Client: The target is an IDEAL domain-containing protein from Bacillus, and the binder is a 93-residue minibinder.

Target sequence: MIRIGDWIYISTRKYKGNAFVMDKAQDVLLVQIPSGTLPRVSIHSVTKLDERLRDKDFQVLIDLALDLGDKKWFDELAERRREVMR

Starting binder: SKEELLELKRRFERLFQQFFAAFARLQAVPGESGPPENASLLRIFSEIFLKFIRLFEFNLDDDDDDDDDEVDVSVDAFEAILKKLARLIRLLQ

A model of the two together, with the target as the first chain:
């Protein structure tokens, strides 16, 4: 499932390259590409890049949540960290 | 204020573009994240992006509040997010 914030590879007749998902409506993605434009592409023309948080990577986000005083986000990150450690 | 929020958004967009450009320079194979370290940085960036967007939308709704003290707290939060993003860009370089 492609979601907002995912990194993707686009393969169409006009463009082949990596992109970032800025918005989604049904089967259409609004994406950021290196040229600075925000083209719309079909979800069927993309594949999701391999991206993952390792245990130590969560510390970066947890530190940020602490800097913000955002207890709800801190708790969510801690729960996700436990799930990924397996 | 809306003016401060818009300036924070512009700073975020500049850092976003810097991160994107740095990652594009490191890509050896299109369609792959590269080493596990780079795959981690991509996901960390995504989480920071989503946090910024959520916070920005929340503060846009509260922009009609008459208390300037809440604006100061929101600016500090955005500055922390922008600092983290800048640090991610350094890690790619």
């Amino acid at each position: 499932m492609i979601r907002i914030g995912d990194w993707i590879y686009i393969s169409t007749r006009k463009y082949k390259g990596n992109a970032f998902v800025m918005d989604k409506a049904q089967d259409v993605l609004l994406v950021q590409i290196p040229s600075g434009t925000l083209p719309r592409v079909s979800i069927h023309s993309v594949t999701k890049l391999d991206e993952r948080l390792r245990d130590k990577d969560f510390q970066v986000l947890i530190d940020l949540a602490l800097d913000l005083g955002d207890k709800k986000w801190f708790d969510e990150l801690a729960e996700r960290r436990r799930e990924v450690m397996r | 204020s809306k003016e401060e929020l818009l300036e924070l958004k512009r700073r975020f967009e500049r850092l976003f573009q810097q991160f994107f450009a740095a990652f594009a320079r490191l890509q050896a194979v299109p369609g792959e994240s590269g080493p596990p370290e780079n795959a981690s940085l991509l996901r960390i960036f995504s989480e920071i992006f989503l946090k910024f967007i959520r916070l920005f939308e929340f503060n846009l709704d509260d922009d009609d509040d008459d208390d300037d003290d809440e604006v100061d707290v929101s600016v500090d939060a955005f500055e922390a997010i922008l600092k983290k993003l800048a640090r991610l860009i350094r890690l790619l370089q």

What is the site like?

Consultant: It spans the target's strands around Trp7 and Phe20, its loop around Arg52, and a helical face including Asp57 and Leu64. All structures and binding outcomes here are computed, not measured. Each mutant is compared with the working design, initially the starting binder, and replaces it only by ranking higher.

Client: What do binder edits Phe20 to Glu and Ile81 to Val do?

Consultant: The mutant ranks lower. In the first helix, Glu20 loses the ring's contacts with target Ala19 and Phe20 and brings charge to a greasy patch. In the third, the shorter Val81 no longer reaches target Leu68. Either could hurt.

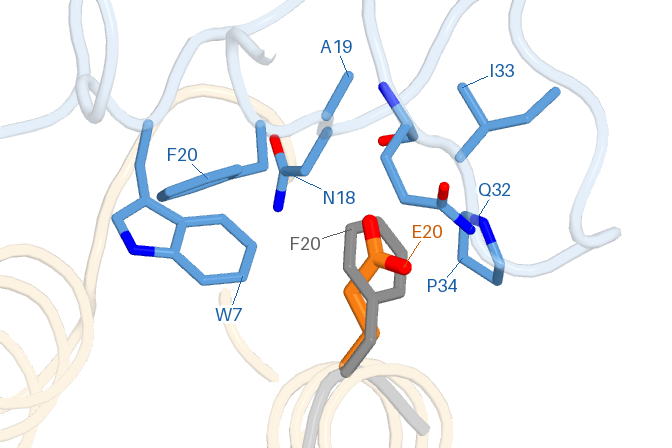
Phe20 to Glu near target Trp7 and Phe20, with the old side chain gray, the new orange and target residues blue. Throughout, dashed lines are the polar contacts of just the one model drawn; some don't hold up in repeat predictions, and the text doesn't count them.

Client: Lys51 to Tyr and Ile81 to Met?

Consultant: Predicted affinity decreases sharply. In the second helix, Tyr51 trades a salt bridge to target Asp70 for a hydrogen bond, while Met81 only grazes target Leu64. Lost charge pairing and looser packing may both matter.

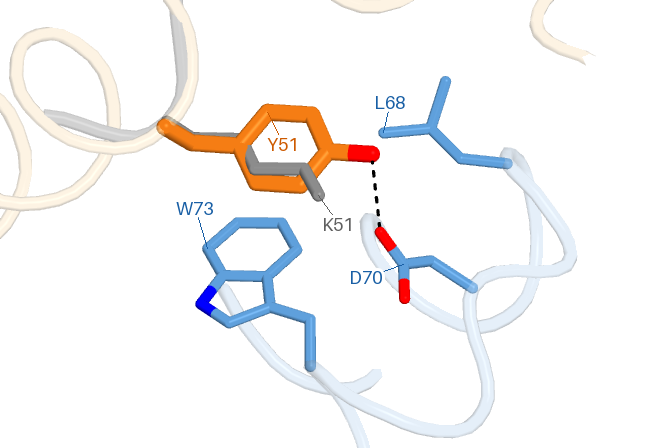
Lys51 to Tyr beside target Leu68, Asp70 and Trp73.

Client: Leu42 to Met, Ile48 to Met and Lys84 to Arg?

Consultant: The ranking holds about level. Met42 adds target Leu49, Met48 settles against target Leu64, and Arg84 forms a salt bridge with target Asp67. Lost contacts, including binder Ile44's with target Val60, may offset these gains.

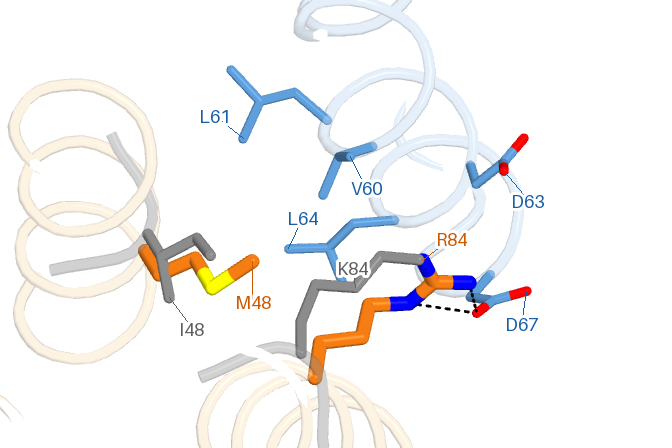
Lys84 to Arg and Ile48 to Met near target Leu64 and Asp67.

Client: Gln17 to Ala, Phe20 to Val and Gly31 to Ser?

Consultant: This mutant comes out behind in the prediction. Ala17 cannot hydrogen-bond to target Gln32, Val20 covers less surface, and loop residue Ser31 loses glycine's backbone hydrogen bond to target Asn18. Their effects cannot be separated here.

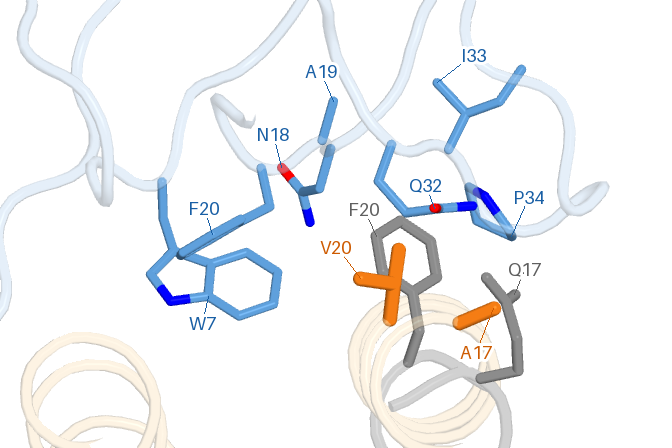
Phe20 to Val and Gln17 to Ala near target Gln32 and Pro34.

Client: Glu13 to Asp, Gln17 to Ala and Leu42 to Met?

Consultant: It ranks higher and becomes the working design, with all three edits. Position 13 has no lasting target contact before or after, Ala17 gives up the bond to target Gln32, and Met42 retains leucine's hold on target Trp7. Binder Phe49 gains target Gly5, but the contacts don't clearly explain the improvement.

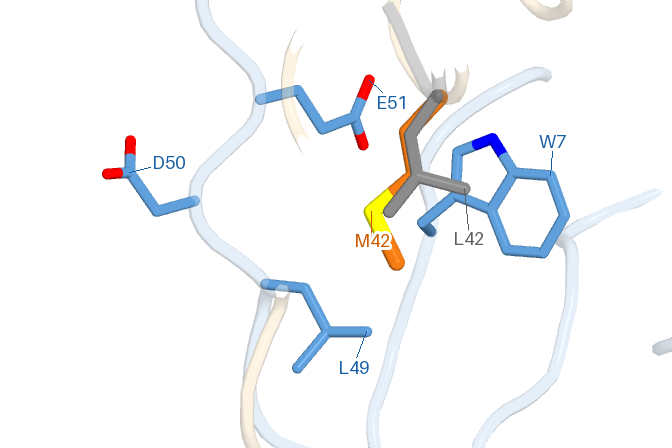
Leu42 to Met near target Trp7 and Leu49.

Client: Ser40 to Asp and Leu50 to Met?

Consultant: It is predicted to bind much worse. Ser40, in the second helix, hydrogen-bonds to target Arg54, Asp57 and the Arg52 backbone. Aspartate pairs with that Arg54 but sits close to the like-charged Asp57, a likely penalty. Met50 preserves the contact with target Ile4.

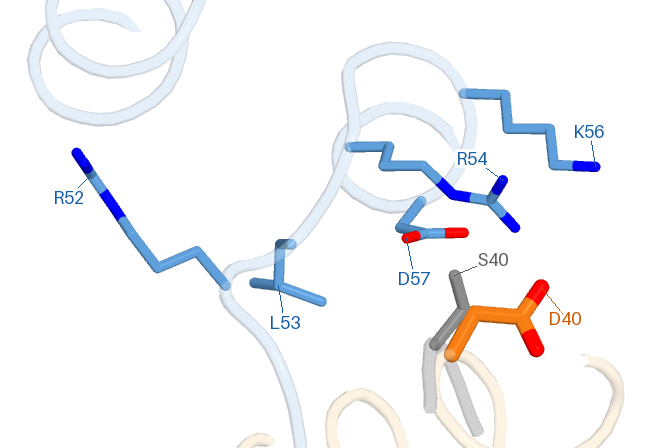
Ser40 to Asp among target Arg52, Arg54 and Asp57.

Client: Gly31 to Leu, Arg43 to His and Lys84 to His?

Consultant: The mutant ranks far lower. Leu31 loses the backbone bond to target Asn18, and neighboring loop contacts disappear. His43 forfeits a salt bridge to target Glu51. His84's new hydrogen bond to target Asp67 apparently cannot compensate.

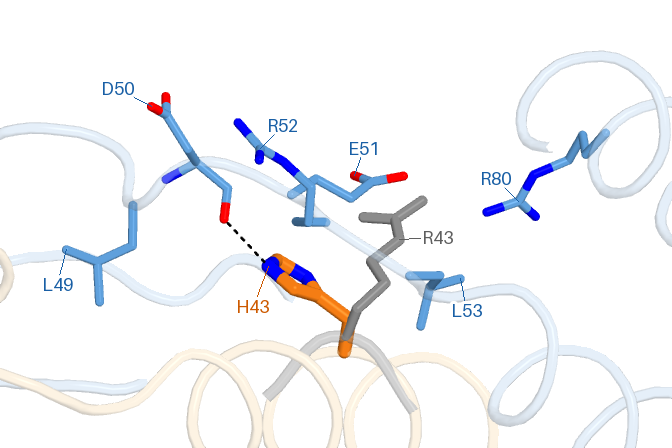
Arg43 to His beside target Glu51 and Leu53.

Client: Ser40 to Asn and Phe45 to Tyr?

Consultant: Predicted affinity decreases steeply. Of serine's partners, Asn40 keeps only target Asp57. Phe45 lies against target Trp7 and Phe20, whereas Tyr45 just brushes that tryptophan, so its hydroxyl may suit this aromatic cluster poorly.

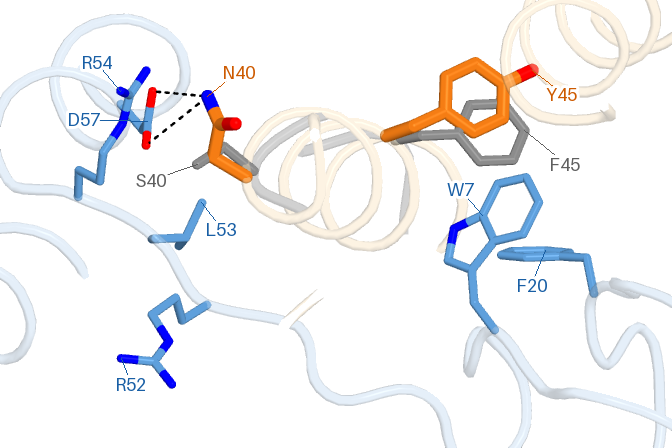
Ser40 to Asn and Phe45 to Tyr with target Asp57, Trp7 and Phe20.

Client: Phe23 to Ile, Gly31 to Asp and Phe49 to Leu?

Consultant: That comes out far behind in the prediction. Ile23 leaves target Trp7 for Asn18, Asp31 has no stable target contact, and Leu49 loses target Gly5 and Met22. Broad rings probably cover these strands better, though the loop edit could also be responsible.

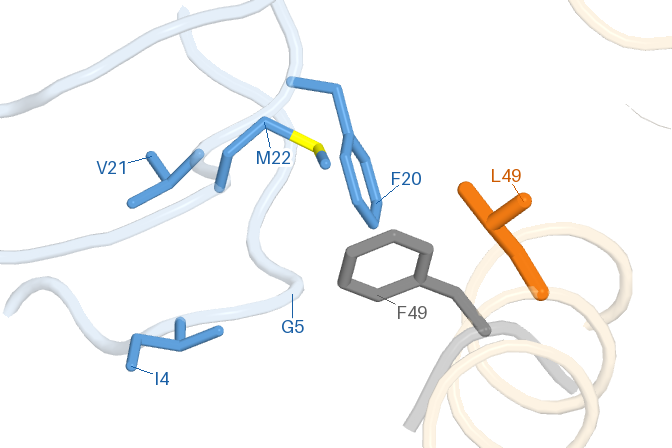
Phe49 to Leu near target Gly5, Phe20 and Met22.

Client: Pro30 to Ile, Ser40 to Tyr and Ile44 to Tyr?

Consultant: It ranks much lower. Ile30 loses proline's contact with target Tyr9, and Tyr40 makes none of serine's hydrogen bonds. Position 44 shifts from target Leu53, Asp57 and Val60 to Leu64, suggesting that the bulky rings displace the binder.

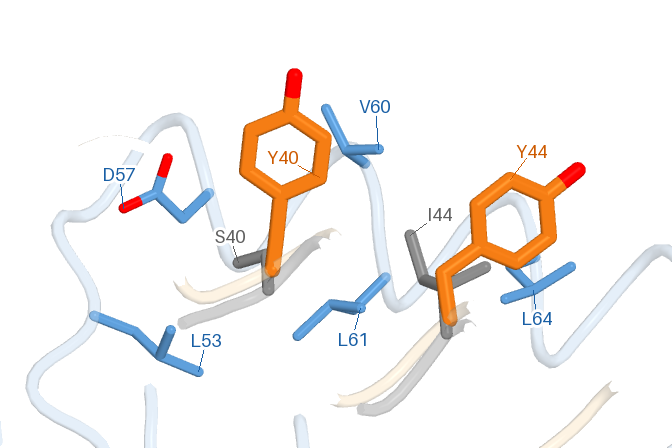
Ser40 to Tyr and Ile44 to Tyr near target Asp57 and Leu64, with the old binder overlaid on the new pose.

Client: Glu32 to Gln, Ala80 to Val and Lys84 to Phe?

Consultant: It is predicted to bind worse. Gln32 in the binder gains a backbone bond to target Asn18, Val80 fits closer against target Asp67 and Leu68, and Phe84 retains lysine's partners. Binder Ser40 loses its bond to target Arg52, but the cause remains unclear.

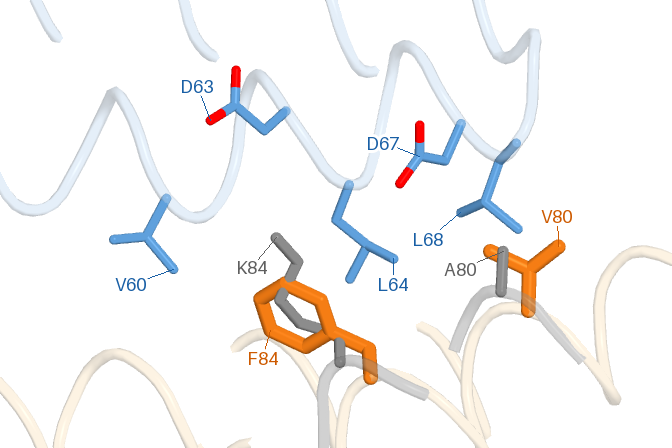
Lys84 to Phe and Ala80 to Val near target Leu64 and Leu68.

Client: Phe16 to Thr and Phe20 to Val?

Consultant: Predicted affinity increases, and both edits join the working design. Thr16 keeps only target Met22, while Val20 loses target Ala19 and Phe20 but retains Trp7, Gln32, Ile33 and Pro34. Smaller side chains might let the first helix seat more comfortably. Since Val20 and Ala17 both appear here, Gly31 to Ser becomes the main suspect in their earlier mutant.

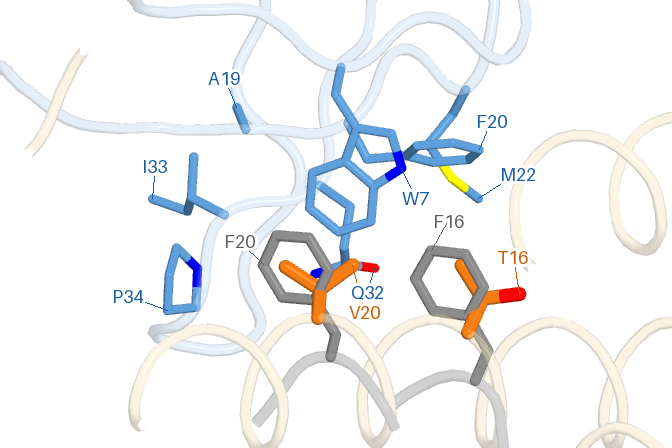
Phe20 to Val and Phe16 to Thr near target Trp7, Met22 and Gln32.

Client: Ala77 to Lys and Lys84 to Arg?

Consultant: The ranking scarcely moves. Lys77 reaches target Leu68 more fully, and Arg84 again pairs with target Asp67. Extra contacts from the third helix seem to buy little.

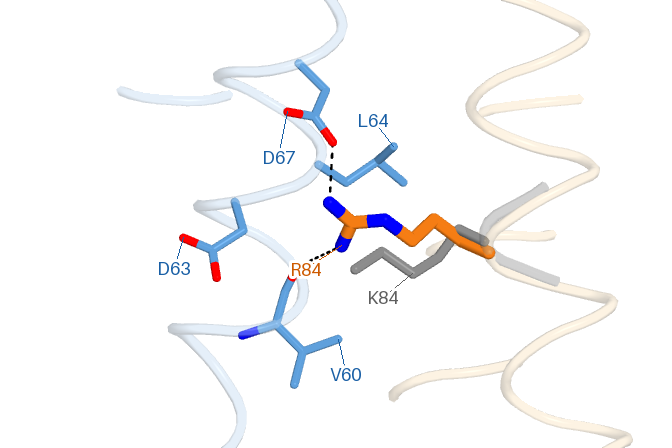
Lys84 to Arg beside target Asp63, Leu64 and Asp67.

Client: Pro35 to Arg and Ala77 to Lys?

Consultant: Predicted affinity is essentially unchanged. Loop position 35 stays clear of the target, and Lys77 again rests on target Leu68. Binder Gly31 loses its bond to target Asn18 while binder Ala39 gains a backbone bond to target Arg52, so loop contacts may be partly interchangeable.

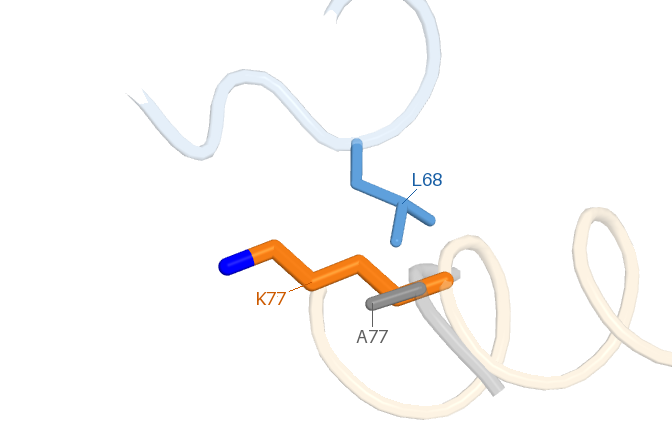
Ala77 to Lys beside target Leu68.

Client: Ala21 to Leu and Ser40 to Asn?

Consultant: This mutant ranks far lower. Leu21 touches target Pro34 as alanine does, but Asn40 loses the hydrogen bonds to target Arg54 and Asp57. Every Ser40 replacement accompanies a large drop, which implicates that position, although none is tested alone.

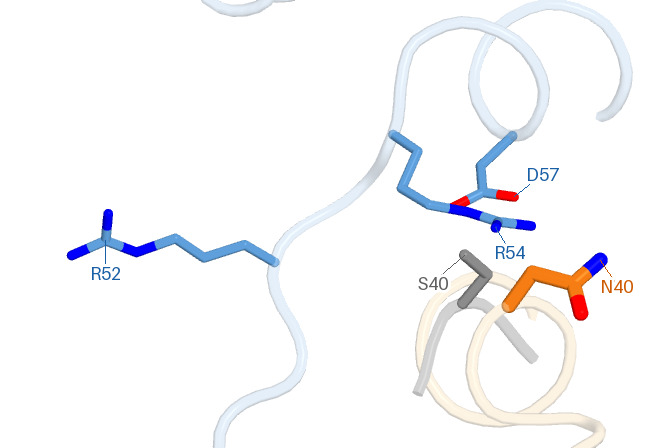
Ser40 to Asn near target Arg54 and Asp57.

Client: Ala21 to Val and Arg54 to Glu?

Consultant: It comes out about even. Val21 maintains contact with target Pro34. Binder position 54 goes from skimming target Trp73 to placing a like charge near target Asp70, with no evident net cost.

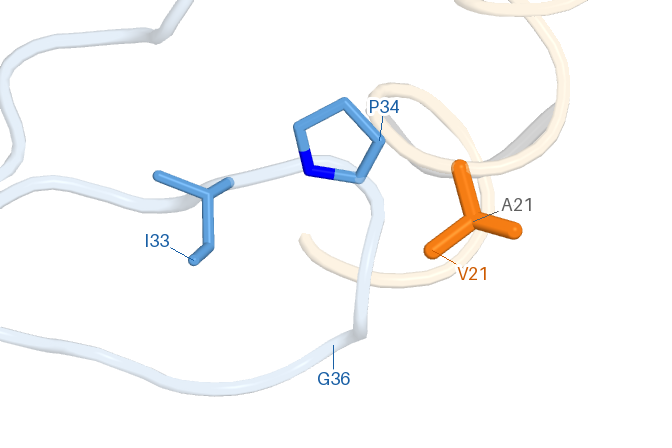
Ala21 to Val beside target Pro34.

Client: Glu47 to Trp and Phe49 to Ile?

Consultant: It is predicted to bind far worse. Trp47 touches target Arg80 but loses glutamate's salt bridge to it and the contact with target Leu61. Ile49, like leucine earlier, misses target Gly5 and Met22. Both losses plausibly contribute.

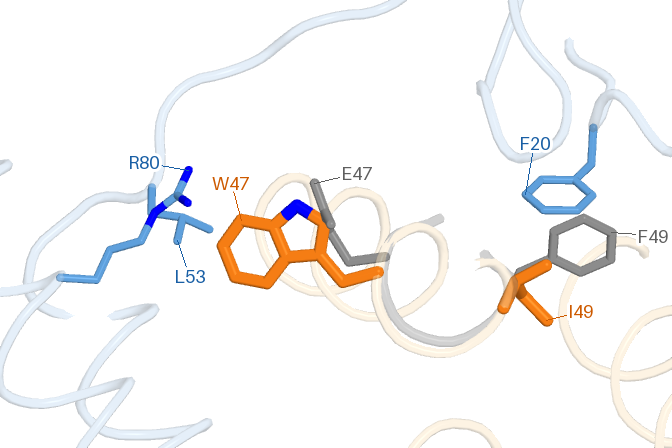
Glu47 to Trp and Phe49 to Ile near target Arg80 and Phe20, with the old binder overlaid on the new pose.

Client: Which design is best overall?

Consultant: The one carrying Glu13 to Asp, Phe16 to Thr, Gln17 to Ala, Phe20 to Val and Leu42 to Met. It ranks far higher than the start, with a confidently predicted interface.

Final binder: SKEELLELKRRFDRLTAQFVAAFARLQAVPGESGPPENASLMRIFSEIFLKFIRLFEFNLDDDDDDDDDEVDVSVDAFEAILKKLARLIRLLQ

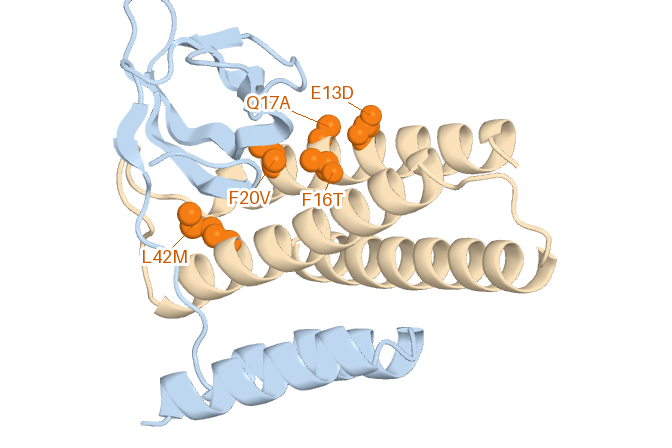
The final complex, with the target pale blue, the binder pale orange and side chains differing from the start as orange spheres.

Client: What does this target want from a binder?

Consultant: The predictions favor nonpolar cover for the target's Trp7, Phe20 and Met22, supplied by binder phenylalanines 19, 23, 45 and 49, together with Met42. Smaller residues suit binder positions 16, 17 and 20, with Val20 meeting target Pro34.

They also favor small hydrogen-bonding side chains: binder Ser40 for target Arg54 and Asp57, and binder Ser46 for target Trp7. Binder Ile44 lies against target Val60, while binder Arg43, Glu47 and Lys51 complement the charges of target Glu51, Arg80 and Asp70. The binder loop fares best with Pro30 and Gly31.

Because edits come in groups, individual blame is inferred. Still, the predictions argue against bulk or negative charge at binder position 40, replacing Gly31, shrinking Phe49 and removing those salt bridges. Adding contacts from the third helix brings no predicted gain in these mutants.